Researcher: The starting design is a nanobody against a PepSY domain-containing protein from Endozoicomonas.

The target is: MMESKTFFFLVAMFMAFCTSSFAKPPVPVAKPLSHIIKMLEGQGYRPIVDVSMNDGLWVVEAYKGSEKRALKVNPDSGEVVSDRPDD

The nanobody is: DVQLVESGGGLVQPGGSLRLSCAASGDISGVLLMGWYRQAPGKQRELVATIYSDGDTYYADSVKGRFTISRDNAKNTVYLQMNSLRPEDTAVYYCNALLQRPRYYTEKYWGQGTLVTVSS

This is the structural model for those sequences.
């Protein structure tokens, strides 16, 4: 009644939780910086003041509310990996 | 290389208006945003207004409702319309631009500044 494909999918899904390291994400294509800026604005980082590259990360100076922030952003995903005061 | 040249500064009475211009020349491909900063004597430079490449804008709270940033893409020029000027608006106004270049780097350019004096 059950196809062997369905059984393998269920077992693979359970095994993937225990072995999530098997399913490495594909190497992402770097996002355009204009897109990353738009993503950051959507998270409340507005305005963007400056962007530079350091150690493979975008280093972003921006405001969130009235506070100046120094961000480190993954250029491939747009993920904010660090957010610190920029005094 | 990019050059930014501000103009339109001057002396004006409180309640008056000025329009600043920032003309960009050179290789302006990859502009992400342009903006206006100001620096009053003895103070740190502060952000006034920003315009993004998609036309979105931002204003500092101190100028909201009085200042308007705009862009003329045909002239590669950004404007700051300043209305209801106050003595506290007295400063050197600087245009800046942030550009993305190939190979994951950026460039930031500044103009030389234009003086705005608001005094009776």
């Amino acid at each position: 009644m059950m196809e062997s494909k369905t059984f393998f999918f269920l077992v693979a899904m359970f095994m993937a939780f225990c072995t999530s390291s098997f399913a490495k994400p594909p190497v992402p294509v770097a996002k355009p910086l204009s897109h990353i800026i738009k993503m950051l604005e959507g998270q409340g980082y507005r305005p963007i003041v400056d962007v530079s590259m350091n150690d493979g990360l975008w280093v972003v100076e921006a405001y969130k509310g009235s506070e100046k922030r120094a961000l480190k952003v993954n250029p491939d995903s747009g993920e904010v990996v660090s957010d610190r005061p920029d005094d | 290389d990019v050059q930014l040249v501000e103009s339109g500064g001057g002396l004006v009475q409180p309640g008056g208006s000025l329009r600043l211009s920032c003309a960009a020349s050179g290789d302006i491909s990859g502009v992400l945003l342009m903006g206006w900063y100001r620096q009053a004597p003895g103070k740190q430079r502060e952000l006034v207004a920003t315009i993004y490449s998609d036309g979105d804008t931002y204003y500092a709270d101190s100028v909201k409702g009085r200042f308007t940033i705009s862009r003329d893409n045909a002239k590669n020029t950004v404007y700051l319309q300043m209305n209801s000027l106050r003595p506290e608006d007295t400063a050197v106004y600087y245009c800046n631009a942030l550009l993305q270049r190939p190979r994951y780097y950026t460039e930031k350019y500044w103009g030389q500044g234009t003086l705005v004096t608001v005094s009776s």

Numbering each chain sequentially, how does it sit?

Modeller: Every structure and outcome here is computed, and no binder has been made or tested. CDR1 touches the target's helix at Leu33, Ser34 and Ile37. CDR2 spans that helix and the Arg46–Ile48 loop, with binder Tyr52 hydrogen-bonding to target Glu41 and the Ile48 backbone. CDR3 lies along the target's strands at Asp50, Val51, Met53 and Trp58. Mutations are always in the binder, and the parent is the best design so far.

Researcher: Does Thr57Val make a weaker or stronger partner for the target?

Modeller: Neither, by prediction. This CDR2 residue hydrogen-bonds to target Arg46 through its backbone, which valine does too, so the hydroxyl seems dispensable. The parent stays.

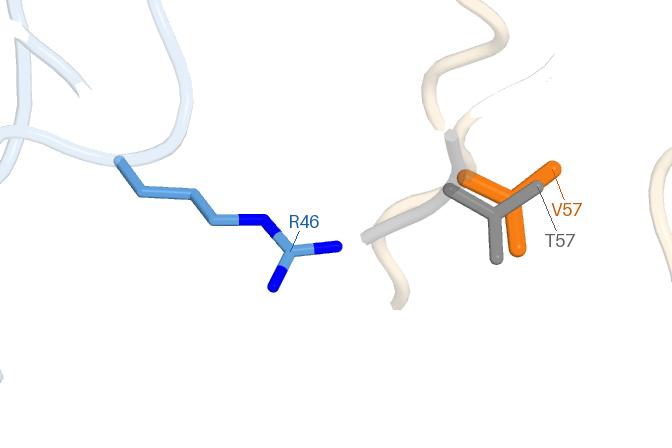
Thr57Val beside target Arg46, with the old side chain gray, the new one orange and target residues blue. Each close-up shows one of several predicted models, with close polar atoms joined by dashes; only those that persist from model to model count as bonds in the text.

Researcher: Does Tyr104Arg bring stronger binding than the parent's?

Modeller: Yes, stronger binding is predicted. In CDR3, the tyrosine touches target Ala30, Met53, Trp58 and Pro75. Arginine gives up Ala30, keeps the rest and forms a salt bridge with target Asp76, while binder Asp54 gains contact with target Lys38. Its long stem probably replaces the ring's packing while delivering a complementary charge. This becomes the parent.

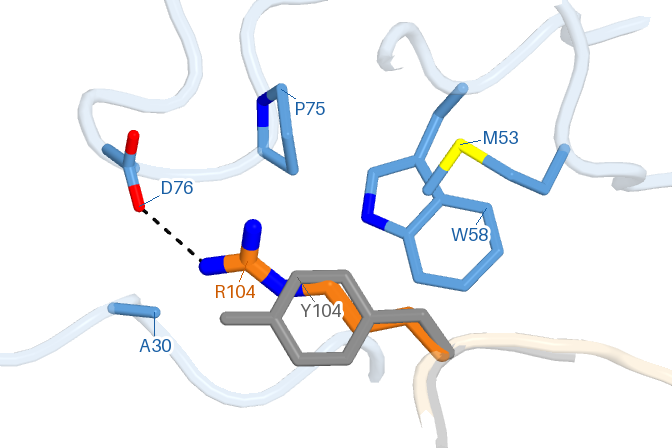
Tyr104Arg with target Ala30, Met53, Trp58, Pro75 and Asp76.

Researcher: I wonder whether Thr57Ser makes it a weaker binder.

Modeller: Not weaker, just about equivalent in the model. The backbone bond to target Arg46 goes and serine makes no lasting contact, suggesting that this bond alone matters little. We keep threonine.

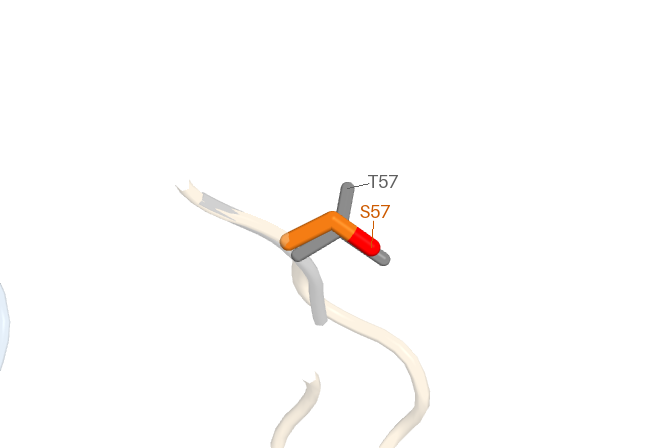
Thr57Ser, with no target residue close enough to be drawn.

Researcher: Tell me if Tyr52Trp compromises binding.

Modeller: Yes, severely, in the prediction. Tryptophan still touches target Ile37 and Ile48, but loses tyrosine's hydrogen bonds to Glu41 and the Ile48 backbone. In CDR1, binder Leu32 also lets go of target Ser34 and Ile37, and binder Leu33 of Ile48. The bulkier ring, lacking a hydroxyl, probably unseats its neighbours.

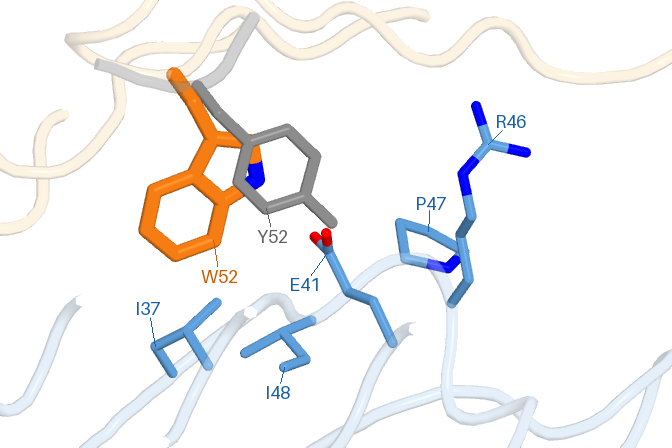
Tyr52Trp with target Ile37, Glu41, Arg46, Pro47 and Ile48.

Researcher: Compare Tyr58Gln with the parent: which binds more tightly?

Modeller: The parent is expected to. Both side chains rest against target Arg46 and Pro47, but with glutamine, binder Thr57 loses its backbone bond to Arg46. A flexible amide may cover this loop less well than a flat ring.

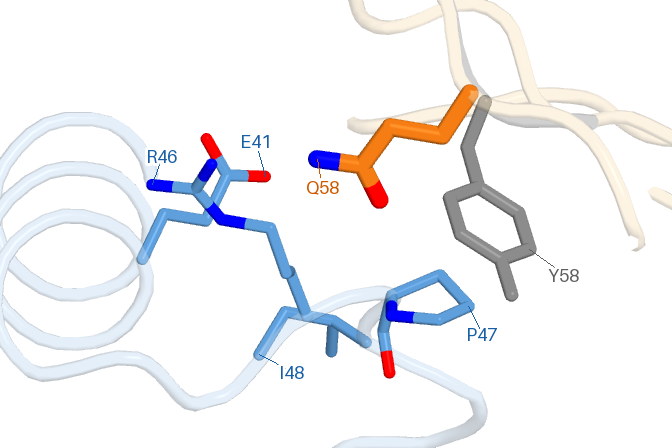
Tyr58Gln with target Glu41, Arg46, Pro47 and Ile48.

Researcher: Is the Gln100Phe variant a weaker or stronger partner?

Modeller: Weaker, the model suggests. This CDR3 glutamine touches target Leu33. Phenylalanine keeps that and reaches target Trp58, while binder Asp54 loses contact with target Lys38. The contacts don't clearly explain the decline, but added hydrophobic contact is no guarantee of improvement.

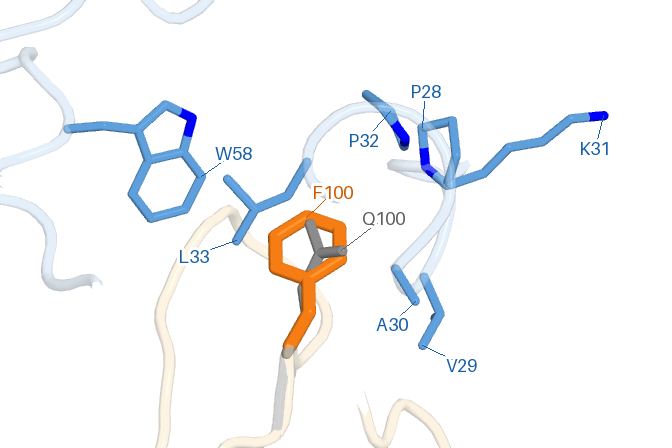
Gln100Phe with the target's Pro28–Leu33 stretch and Trp58.

Researcher: Does Leu98Tyr strengthen binding?

Modeller: No, predicted binding weakens greatly. This CDR3 leucine lies against target Asp50 and Val51 on a strand. With tyrosine the model finds no reliable placement for the binder, so it is only a guess that the ring is too large.

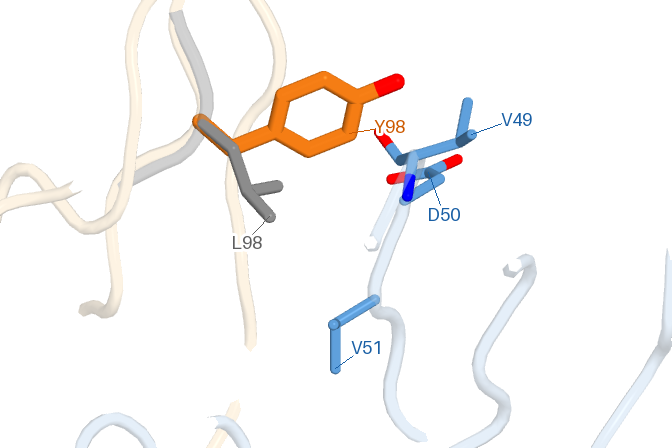
Leu98Tyr laid onto the earlier design's pose, with target Val49, Asp50 and Val51.

Researcher: Might Tyr58Leu make it a weaker binder?

Modeller: Yes, a far weaker one by prediction. Like glutamine, leucine still touches target Arg46 and Pro47 while binder Thr57 loses its backbone bond. Serine at 57 lost that bond harmlessly, so the missing aromatic face is the likelier cause. Hydrophobicity alone seems insufficient.

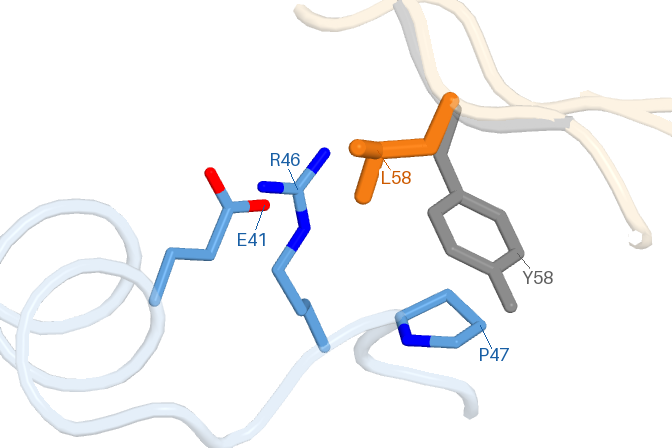
Tyr58Leu, with the old binder laid onto the new pose, beside target Glu41, Arg46 and Pro47.

Researcher: Tell me whether Tyr58Trp compromises binding.

Modeller: It doesn't; it is predicted to strengthen it. The partners remain target Arg46 and Pro47, so the contacts alone don't explain the gain. Aromatic rings stack well on proline and arginine, and the broader indole plausibly does so better. This is the new parent.

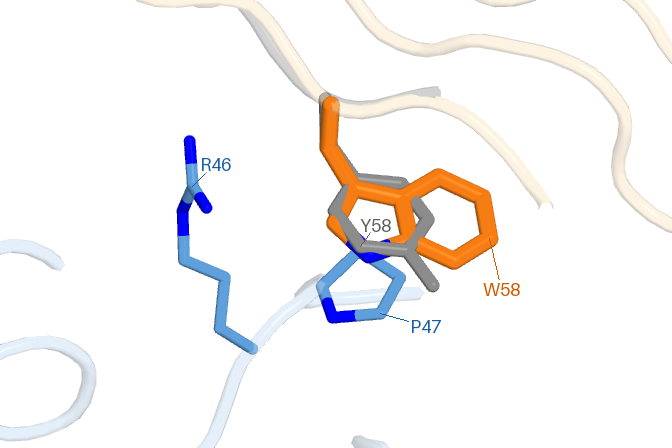
Tyr58Trp with target Arg46 and Pro47.

Researcher: Between Tyr52Phe and that parent, which binds more tightly?

Modeller: The parent, according to the model. Phenylalanine still touches target Glu41, but loses the hydrogen bonds and the contacts with Ile37 and Ile48. Binder Leu33 also leaves target Ile48. Only a hydroxyl is removed, so that group probably holds the ring in place.

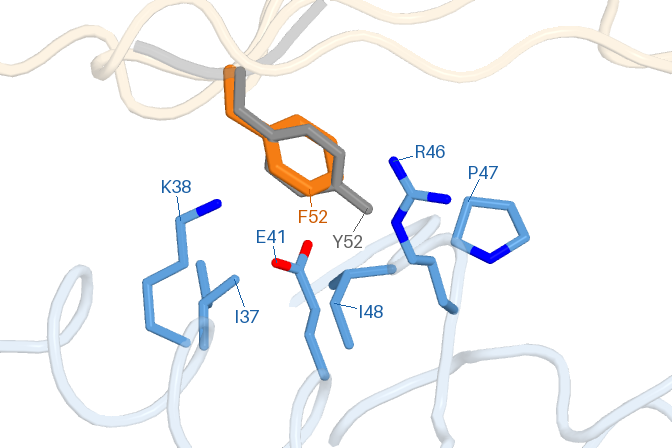
Tyr52Phe with target Ile37, Lys38, Glu41, Arg46, Pro47 and Ile48.

Researcher: Does Trp58Glu give a weaker or stronger partner?

Modeller: Weaker, it appears from the prediction. Glutamate touches target Arg46 and Pro47 as tryptophan does, but forms no salt bridge. Binder Asp56 loses its own bridge to Arg46, and Thr57 its backbone bond. Again, a ring seems to suit this spot, more than an opposite charge does.

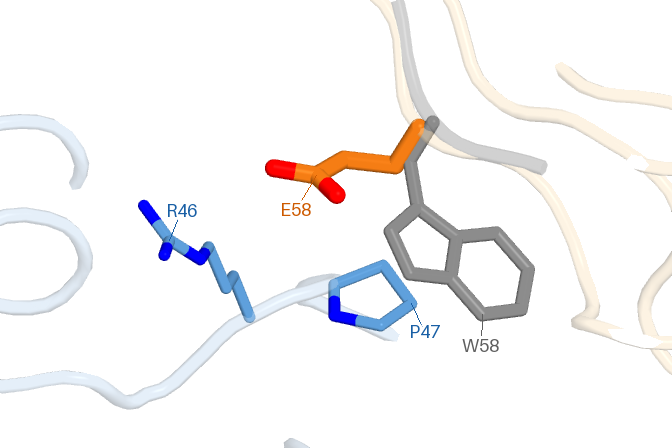
Trp58Glu with target Arg46 and Pro47.

Researcher: Does Leu98Arg bring about tighter binding?

Modeller: No, modelled binding falls sharply. Leucine's neighbours are target Asp50 and Val51, so arginine could in principle pair with the acid, but the complex has no dependable arrangement, leaving no contacts to interpret.

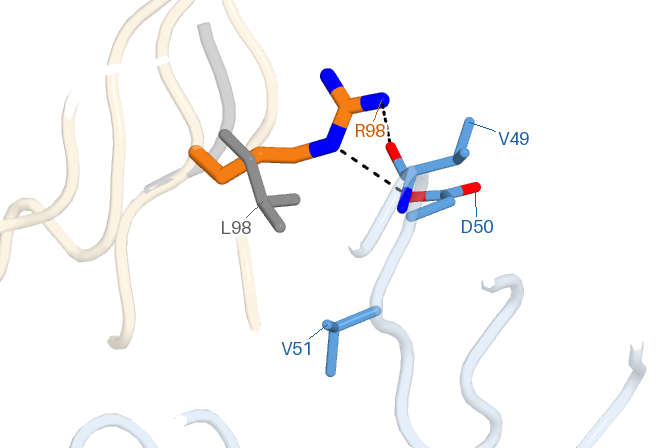
Leu98Arg with target Val49, Asp50 and Val51.

Researcher: I wonder if Leu98Lys weakens the binder.

Modeller: Yes, it is expected to be much weaker. Lysine touches target Val49 and Asp50 and hydrogen-bonds to the Val49 backbone, but loses Val51 and makes no salt bridge. Together with tyrosine and arginine, this suggests a site for a compact, nonpolar side chain. Leucine stays.

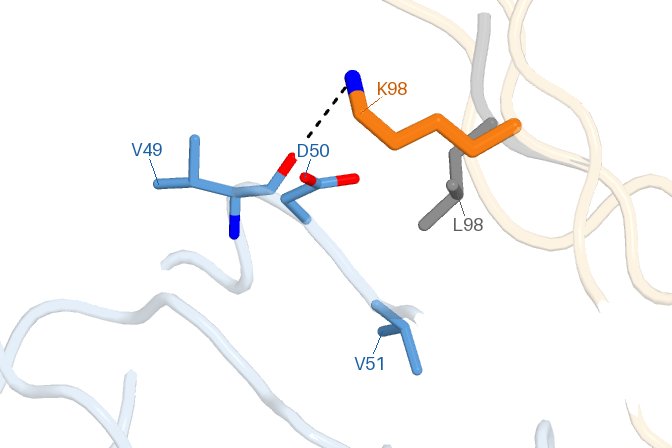
Leu98Lys with target Val49, Asp50 and Val51.

Researcher: Tell me if Asp54Tyr compromises binding.

Modeller: No, it strengthens predicted binding. In the parent, this CDR2 aspartate forms a salt bridge with target Lys38. Tyrosine instead lies against Ile37 and Lys38 on the helix and hydrogen-bonds to Glu41. Binder Tyr52 gives up its bond to Glu41, and binder Asp56 its bridges to Lys38 and Arg46. Covering the helix while bonding to it apparently outweighs those losses. This variant becomes the parent.

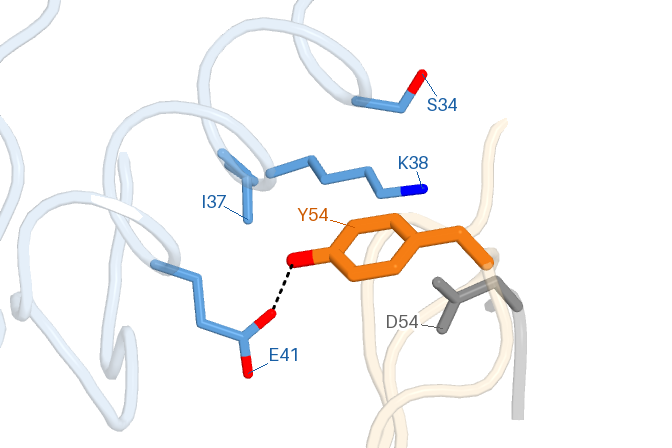
Asp54Tyr with target Ser34, Ile37, Lys38 and Glu41.

Researcher: Compare Tyr54Val with that parent: which holds the target more tightly?

Modeller: The parent, by a wide predicted margin. Valine makes no stable contact, probably being too short to reach target Ile37, Lys38 and Glu41 as tyrosine does. Binder Asp56 regains its bridge to Lys38, which fails to compensate.

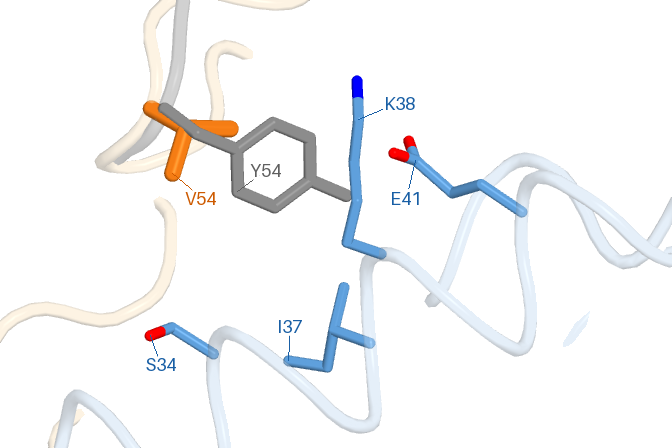
Tyr54Val with target Ser34, Ile37, Lys38 and Glu41.

Researcher: Is Tyr54Ile a weaker or stronger partner?

Modeller: Weaker, as modelled. Isoleucine reaches target Lys38 but misses Ile37 and cannot hydrogen-bond to Glu41, which pairs with binder Tyr52 again. Reach and a polar tip both seem to count, so tyrosine stays.

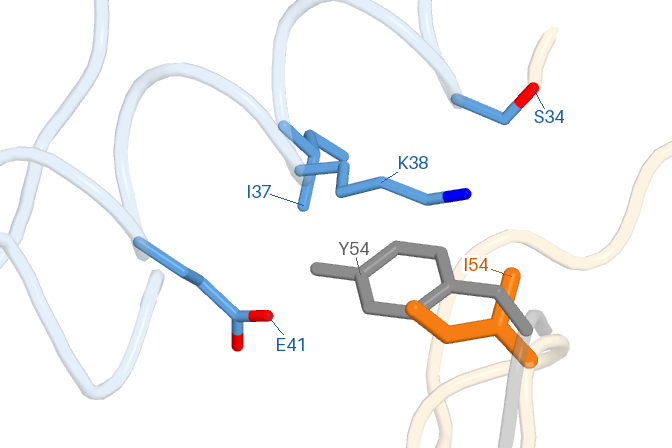
Tyr54Ile with target Ser34, Ile37, Lys38 and Glu41.

Researcher: Which design is best overall?

Modeller: Asp54Tyr+Tyr58Trp+Tyr104Arg, which is predicted to bind far better than the starting design, with a confidently modelled interface.

Its sequence is: DVQLVESGGGLVQPGGSLRLSCAASGDISGVLLMGWYRQAPGKQRELVATIYSYGDTWYADSVKGRFTISRDNAKNTVYLQMNSLRPEDTAVYYCNALLQRPRRYTEKYWGQGTLVTVSS

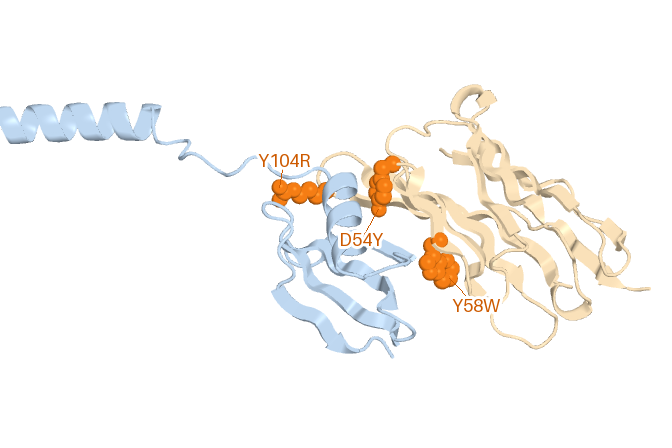
The final complex, with the target pale blue, the binder pale orange and the side chains that differ from the start as orange spheres.

Researcher: So what does this target want from a binder?

Modeller: The predictions favor aromatic side chains in CDR2. Binder position 52 suits tyrosine, which touches target Ile37 and bonds to the Ile48 backbone. Position 54 suits another, covering target Ile37 and Lys38 and bonding to Glu41. Position 58 prefers a broad ring, tryptophan above tyrosine, against target Arg46 and Pro47. Position 57 tolerates threonine, valine or serine.

In CDR3, they favor leucine at 98 against target Asp50 and Val51, glutamine over phenylalanine at 100, and arginine at 104, lying along target Met53, Trp58 and Pro75 to reach Asp76.

They argue against dropping the hydroxyl at 52, short aliphatic side chains at 54, nonaromatic ones at 58, and large or positively charged ones at 98. A nearby opposite charge is not enough: the favored arginine at 104 adds its salt bridge while keeping most of the packing.